An antibody Fv against a bacterial 2Fe-2S ferredoxin domain

The starting design is an antibody Fv set against a 2Fe-2S ferredoxin-type domain-containing protein from Pseudomonadota. All structures and effects on binding described here are computed predictions, not laboratory measurements.

Target: MTRVLFVAPDGSEREAMAEDGHSLMETALRHGIDAISADCGGGCSCATCHVLVDPVWVDRLAPMNETESLMLEFVEDRQDNSRLSCQIELHPLLEGLRVILPSGGG

Starting design: VH: EVQLQQSGPELEKPGASVKISCMASGYTFTDYNMNWVKQSNGKSLEWIGNILPYGDYTRYNQKFKDKATLTVDKSSSTAYMQLKSLTSEDSAVYYCARPGDSPEEGGILAYWGQGTSVTVSS VL: DIVMTQSPATLSVTPGDRVSLSCRASQSIYEYLHWYQQKSHESPRLLIKYASESVIPSRFSGSGSGSDFTLSINSVEPEDVGVYYCQNSKTIVLTFGSGTKLEIK

Co-folded model of the target and the binder:
């Protein structure tokens, strides 16, 4: 089990416990974090699972592949630390991973 | 005690390749990224990239993507950087460096090797 | 890439002086700014993390946030001779300033 912290736009934090090998999106859904949509089902076909990874954690994640990179071009406020949560696989080195939920689905 | 021991100086001809090693001790090798930094003319510092041994995850500065290849040997706790197609512009001191101990120190270069001088003669 | 601009390039001082070294980022990096000292024939050494967090209690202090940062040396000693670098970690590509060389007159 790996602990993940979801940070809302207002700064509030919500802790979730992830099973290893599960995606960050699956973890969010299991813990009722409504800011993340399951519309893409892990297929990387939408940008609704967009999160901002705390910069100190970015280089512990598997690098994004070309598909994720292309899909992120549809995110209006894409930043260097933008990821699709469906593409982030959780593992023990990510204990305490902190991600910021973007404001509003739009 | 965290220690990073780099291989010795290299003198090479243009067009050759060189492989620099960085042997790590005093910590769990697979848990931390190994970063590589180029220092040109004793002053300019440029980040080349890093590798996380856990999953062999590599990230490269785009400037070095076609020049450097980062690898690890987990059994010997050693990181490697290979530089190919050497030119005089590759003459520099190269450092390996590890982040701080906590995950929140991932972008900080807390521990450094002693440096490896590479000289490319004409 | 985020460009880090350091000034002055060289600073010549007398022991006991209080000095300040400047580092400017081309865009906001919040507090993801770190300072290093490199003495002659040595590897860089981390002094300050996250703009103001000292690694070792010392005469060095850091301040600033966003895009403008300062490293202060309260009372310069001869052993402080070297080059000082700032480094951005807000982005995946880590970038360094060109350095400020500190010399004793």

Numbering is sequential along each chain rather than by an antibody scheme. Binder residues carry VH or VL, and unprefixed residues belong to the target.

The Fv sits over a short helix, Pro55 to Arg60, and nearby loops. VH Asn33, VH Asn50 and VH Arg59 hydrogen bond to Asp59 in the helix. The second VH binding loop also covers Leu61 to Pro63, His91 and Leu93, while VL meets Pro55, Val58 and Asp80. Each mutant is made from the working design, the best so far, and compared with it.

VH L52K replaces a leucine lying against Arg60 and Leu93. The predicted grip on the target loosens. No reliable pose emerges, but a lysine would plausibly be unwelcome beside the positive Arg60.

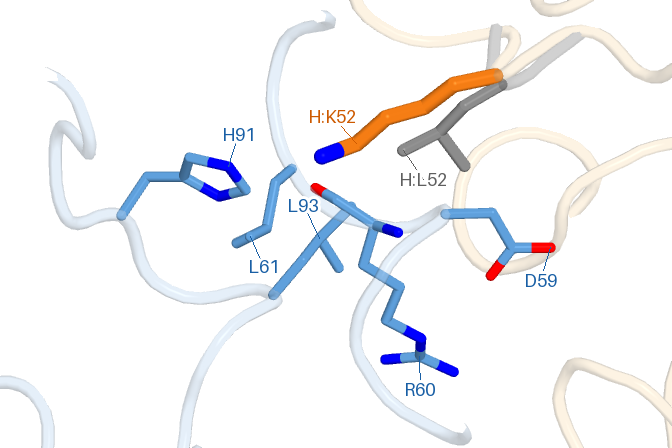
VH L52K laid onto the earlier pose near Arg60 and Leu93, with the old side chain gray, the new one orange and target residues blue. The close-ups each come from a single predicted structure, whose polar contacts are dashed; the discussion ignores those that don't recur across predictions.

VH N33F puts a ring in place of the amide that bonds to the Asp59 backbone. Predicted binding goes down. The mutant's placement is uncertain, though phenylalanine's side chain cannot supply that hydrogen bond.

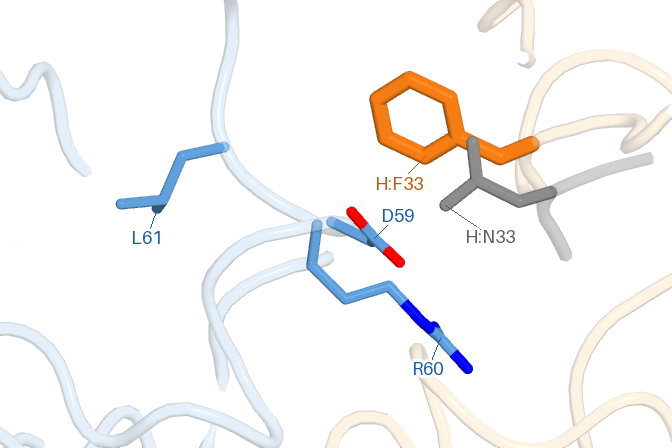
VH N33F beside target Asp59, Arg60 and Leu61.

VL L94K changes a leucine in the third VL loop that has no lasting contact with the target. The computed effect on binding is strongly favorable, and this becomes the working design. The lysine forms a salt bridge with Asp59, probably helping by giving that carboxylate a complementary charge from a previously idle position.

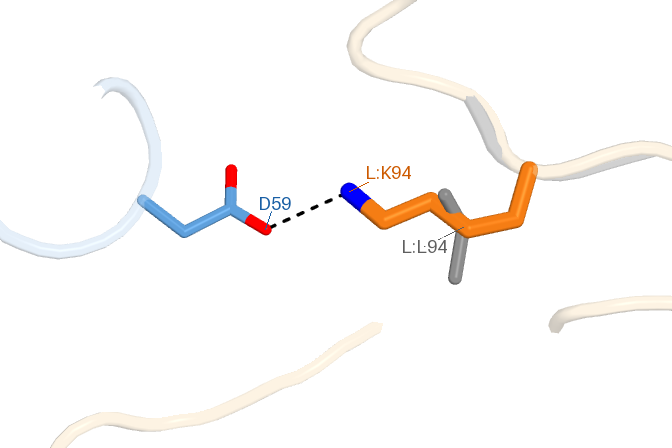
VL L94K with target Asp59.

VH D31S and VH L52P alter residues that now rest on Leu93 and Arg60, respectively. With both, the binder is predicted to hold the target far less firmly. Its pose is unresolved. Proline may distort the second VH loop, but the two effects cannot be separated.

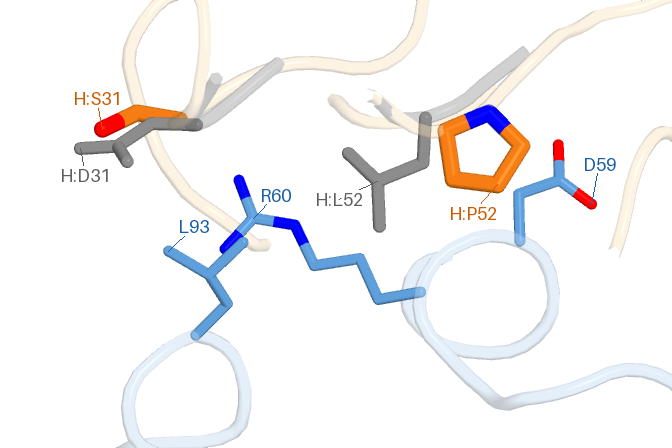
VH L52P and VH D31S laid onto the earlier pose near target Asp59, Arg60 and Leu93.

VH T30S removes a methyl group from a residue that grazes Leu93. The modelled grip neither tightens nor loosens appreciably, and threonine stays. Serine grazes Leu93 too, suggesting that the methyl contributes little.

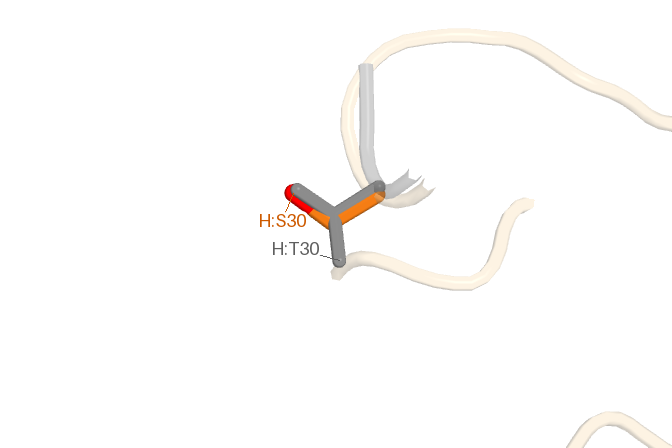
VH T30S, with no target residue close enough to draw.

VH N33D and VH Y54R change the amide bonded to the Asp59 backbone and the ring lying on His91 and Leu93. Predicted binding is about level, and neither is kept. The aspartate sits near the like charge of Asp59, while the arginine preserves the ring's contacts. VH Arg59 gains Pro63 but loses its packing and a salt bridge with Asp59, and VH Tyr57 leaves Leu61. The contacts do not explain why this costs so little.

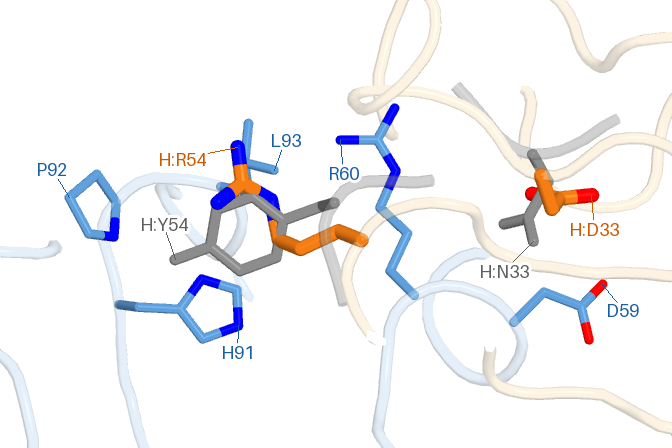
VH Y54R and VH N33D with target Asp59, His91 and Leu93.

VH N33Y exchanges the same backbone-bonding asparagine for tyrosine. The expected effect on binding is strongly unfavorable, and no dependable pose results. Since phenylalanine also fares poorly and aspartate is tolerated in a pair, the position seems to need a small side chain.

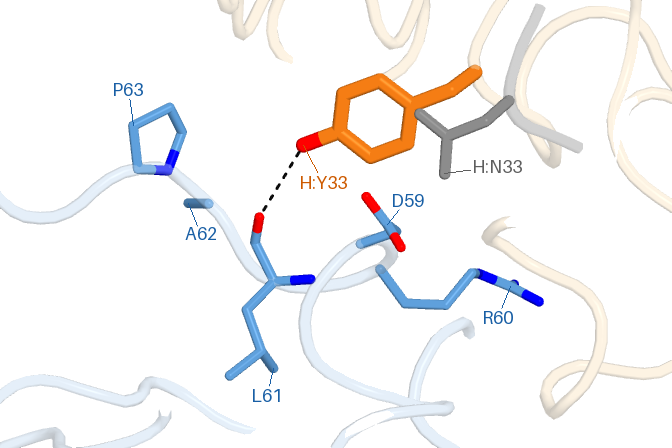
VH N33Y beside target residues Asp59 to Pro63.

VH Y57L replaces the ring spanning Leu61 to Pro63, and VH R59K replaces the arginine that pairs with Asp59 and bonds to the backbone of Val58, Asp59 and Leu61. The binder's predicted hold is much weaker. It cannot be placed with confidence. Lysine keeps the charge but probably cannot match the guanidinium's spread of hydrogen bonds, and leucine offers less surface; either could matter.

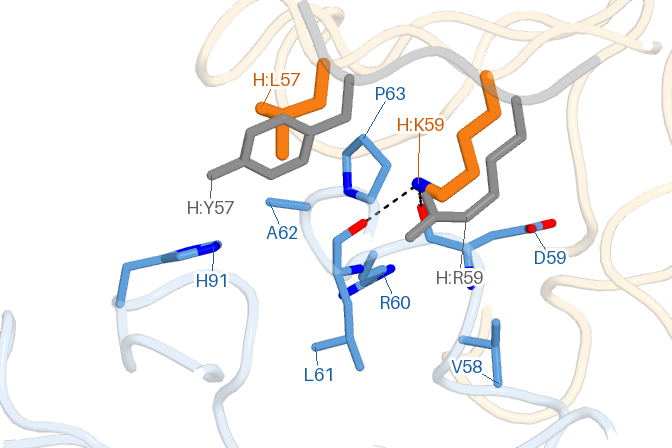
VH R59K and VH Y57L with target Val58 to Pro63 and His91.

VH Y54W enlarges the ring on His91 and Leu93, while VH R59Q shortens and neutralizes that same arginine. The computed grip loosens. Tryptophan keeps both contacts, but glutamine only brushes Val58 and Asp59. VH Asn33 also loses its backbone bond, and VH Pro103 loses Arg60. The broken hydrogen bond network is the likelier cause, although neither change is tested alone.

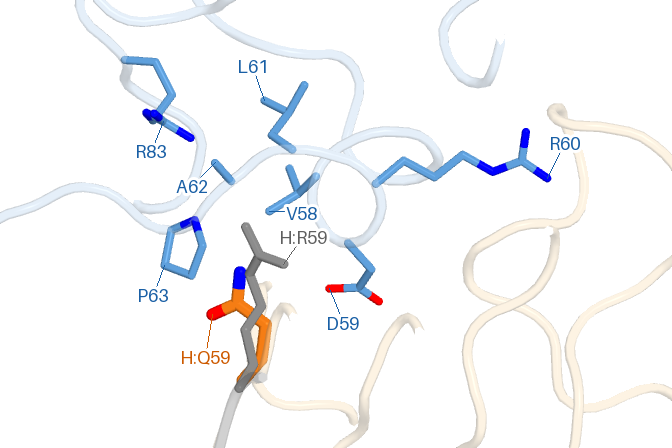
VH R59Q with target Val58, Asp59, Leu61 and Arg83.

VL Y32F removes the hydroxyl from a ring resting on Pro55, and VL S89R enlarges a serine that scarcely reaches that proline. Predicted binding falls sharply, leaving no trustworthy pose. Crowding by the arginine or loss of the hydroxyl might be responsible.

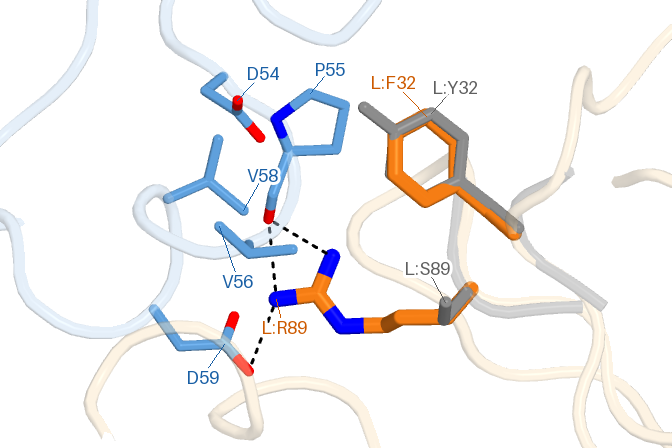
VL Y32F and VL S89R near target Asp54, Pro55 and Val56.

VH D31R reverses a charge against Leu93, and VH L52V shortens the leucine on Arg60. The modelled effect on binding is very unfavorable. The geometry is uncertain, but valine may fall short of the target, and added positive charge may sit badly near Arg60.

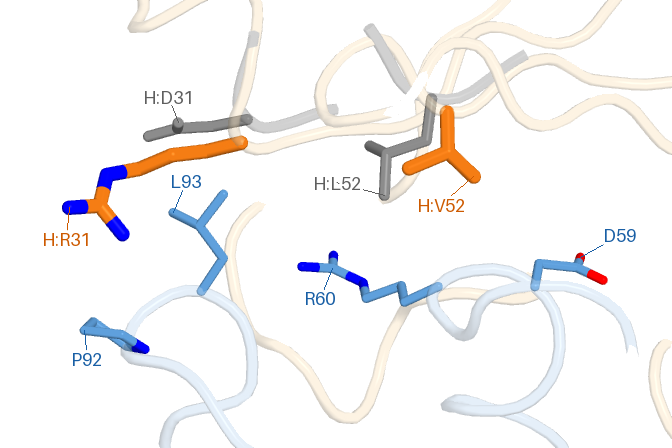
VH D31R and VH L52V near target Arg60, Pro92 and Leu93.

VL I92Q changes an isoleucine that touches Val58 and Asp80 and bonds to Asp80 through its own backbone. The binder is expected to hold about as firmly, and the change is set aside. The packing goes while the backbone bond survives, so this side chain appears dispensable.

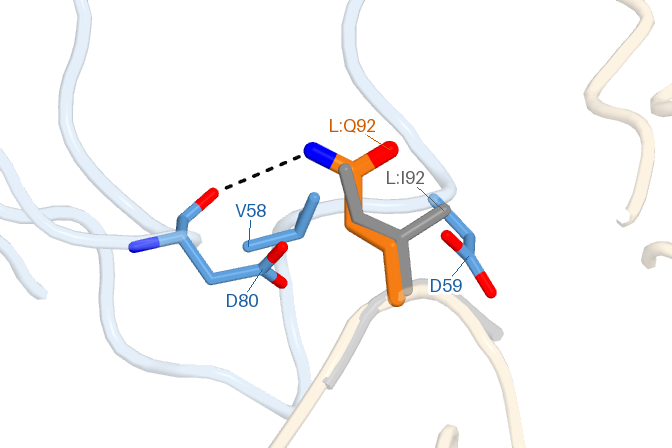
VL I92Q with target Val58, Asp59 and Asp80.

VH T58I alters a threonine at the fringe of Pro63, and VL I92P replaces the isoleucine on Val58 and Asp80. The predicted grip tightens, and both enter the working design. VH Ile58 remains marginal, while VL Pro92 touches Asp80 without the backbone bond, and VH Arg59 gains Pro63. A subtle shift in loop shape could explain the gain, but neither change can be credited alone.

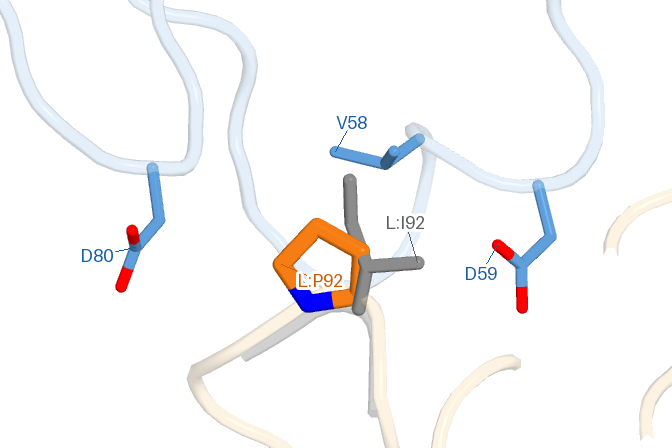
VL I92P with target Val58, Asp59 and Asp80.

VH L52V and VH I58V trim the leucine now on Arg60 and Leu93 and the isoleucine skimming Pro63. Computed binding drops steeply, and the pose is ill defined. Every mutant lacking VH Leu52 has suffered, which points to its shape, although valine is never tried alone.

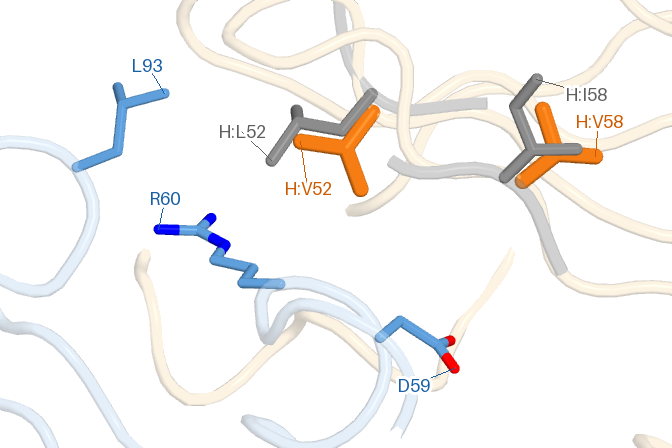
VH L52V and VH I58V near target Asp59, Arg60 and Leu93.

VH P103A changes a proline in the third VH loop that lies against Trp57 and Arg60. The predicted effect on binding is essentially null, and proline stays. Alanine keeps only Trp57, while VL Tyr32 gains a hydrogen bond to Asp54 that may offset the loss.

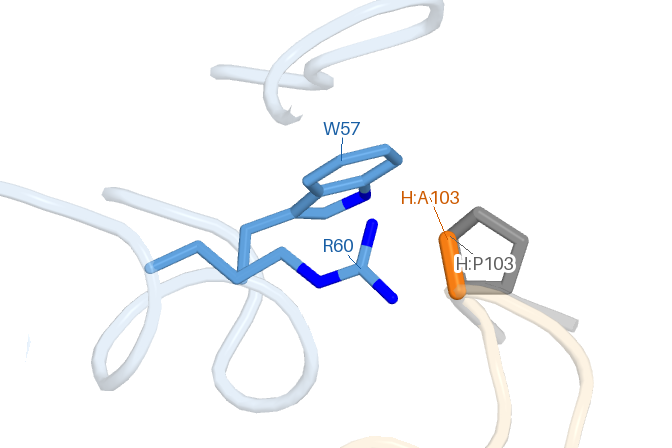
VH P103A with target Trp57 and Arg60.

VH Y57W widens the ring over Arg60 to Pro63, and VL K90Q neutralizes a lysine in faint contact with Pro55, Gln79 and Asp80. The modelled hold is about as firm as before, and neither is adopted. Tryptophan adds His91, glutamine brushes only Pro55, and VH Leu52 loses Leu93, perhaps an even trade.

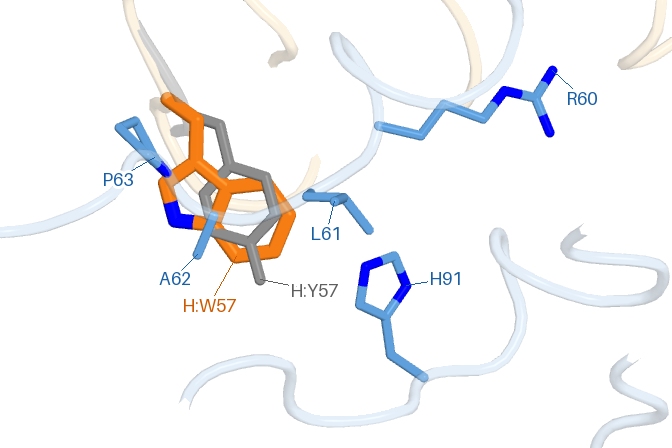
VH Y57W with target Arg60 to Pro63 and His91.

VH G55K adds a side chain where glycine makes no persistent contact, and VL Y50D replaces a ring lying on Val56. The predicted grip tightens, and both are carried forward. The lysine forms a salt bridge with Glu89 and rests on His91. The aspartate makes no stable contact, but VL Tyr32 takes over Val56 and bonds to Asp54, and VH Tyr54 gains Pro92. The new charge pair is an attractive explanation, though its share is not isolated.

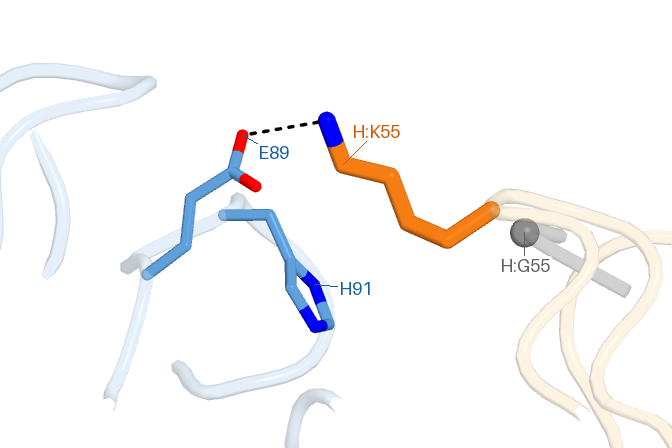
VH G55K with target Glu89 and His91.

VH Y57W, now alone, replaces a tyrosine covering Arg60 to Pro63 and His91. Expected binding is roughly flat, so tyrosine remains. Tryptophan reaches Glu89 as well, but VH Leu52 again loses Leu93, suggesting that the larger ring gains contact at a neighbor's expense.

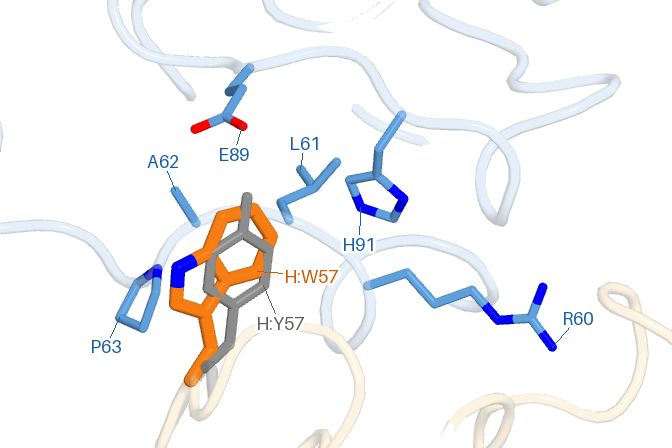
VH Y57W with target Arg60 to Pro63, Glu89 and His91.

The best design overall carries VH G55K, VH T58I, VL Y50D, VL I92P and VL L94K. It is predicted to bind far better than the start, with a confidently modelled interface.

Final design: VH: EVQLQQSGPELEKPGASVKISCMASGYTFTDYNMNWVKQSNGKSLEWIGNILPYKDYIRYNQKFKDKATLTVDKSSSTAYMQLKSLTSEDSAVYYCARPGDSPEEGGILAYWGQGTSVTVSS VL: DIVMTQSPATLSVTPGDRVSLSCRASQSIYEYLHWYQQKSHESPRLLIKDASESVIPSRFSGSGSGSDFTLSINSVEPEDVGVYYCQNSKTPVKTFGSGTKLEIK

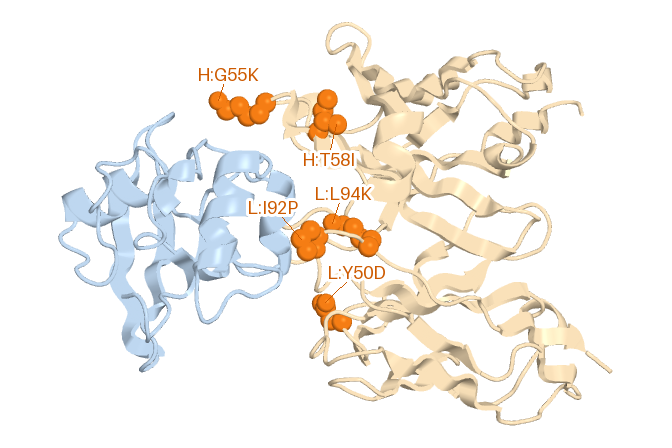
The final complex, with the target pale blue, the binder pale orange and side chains that differ from the start as orange spheres.

The predictions favor a binder that surrounds Asp59 with polar partners: lysine at VL 94, the clearest single gain, asparagines at VH 33 and VH 50, and arginine at VH 59 to bond with the target backbone. Around this center they favor leucine at VH 52 near Arg60 and Leu93, an aromatic ring at VH 57, a large side chain at VH 54 over His91 and Leu93, and the retained VL Tyr32 on Pro55. Lysine at VH 55, facing Glu89, is favored together with aspartate at VL 50, as is isoleucine at VH 58 with proline at VL 92.

The predictions argue against aromatic rings at VH 33 and against replacing VH Leu52. On the evidence of paired changes, they also disfavor giving up VH Arg59 or combining VL Y32F with VL S89R. Added positive charge appears useful where it reaches a target carboxylate, while larger rings bring no predicted gain.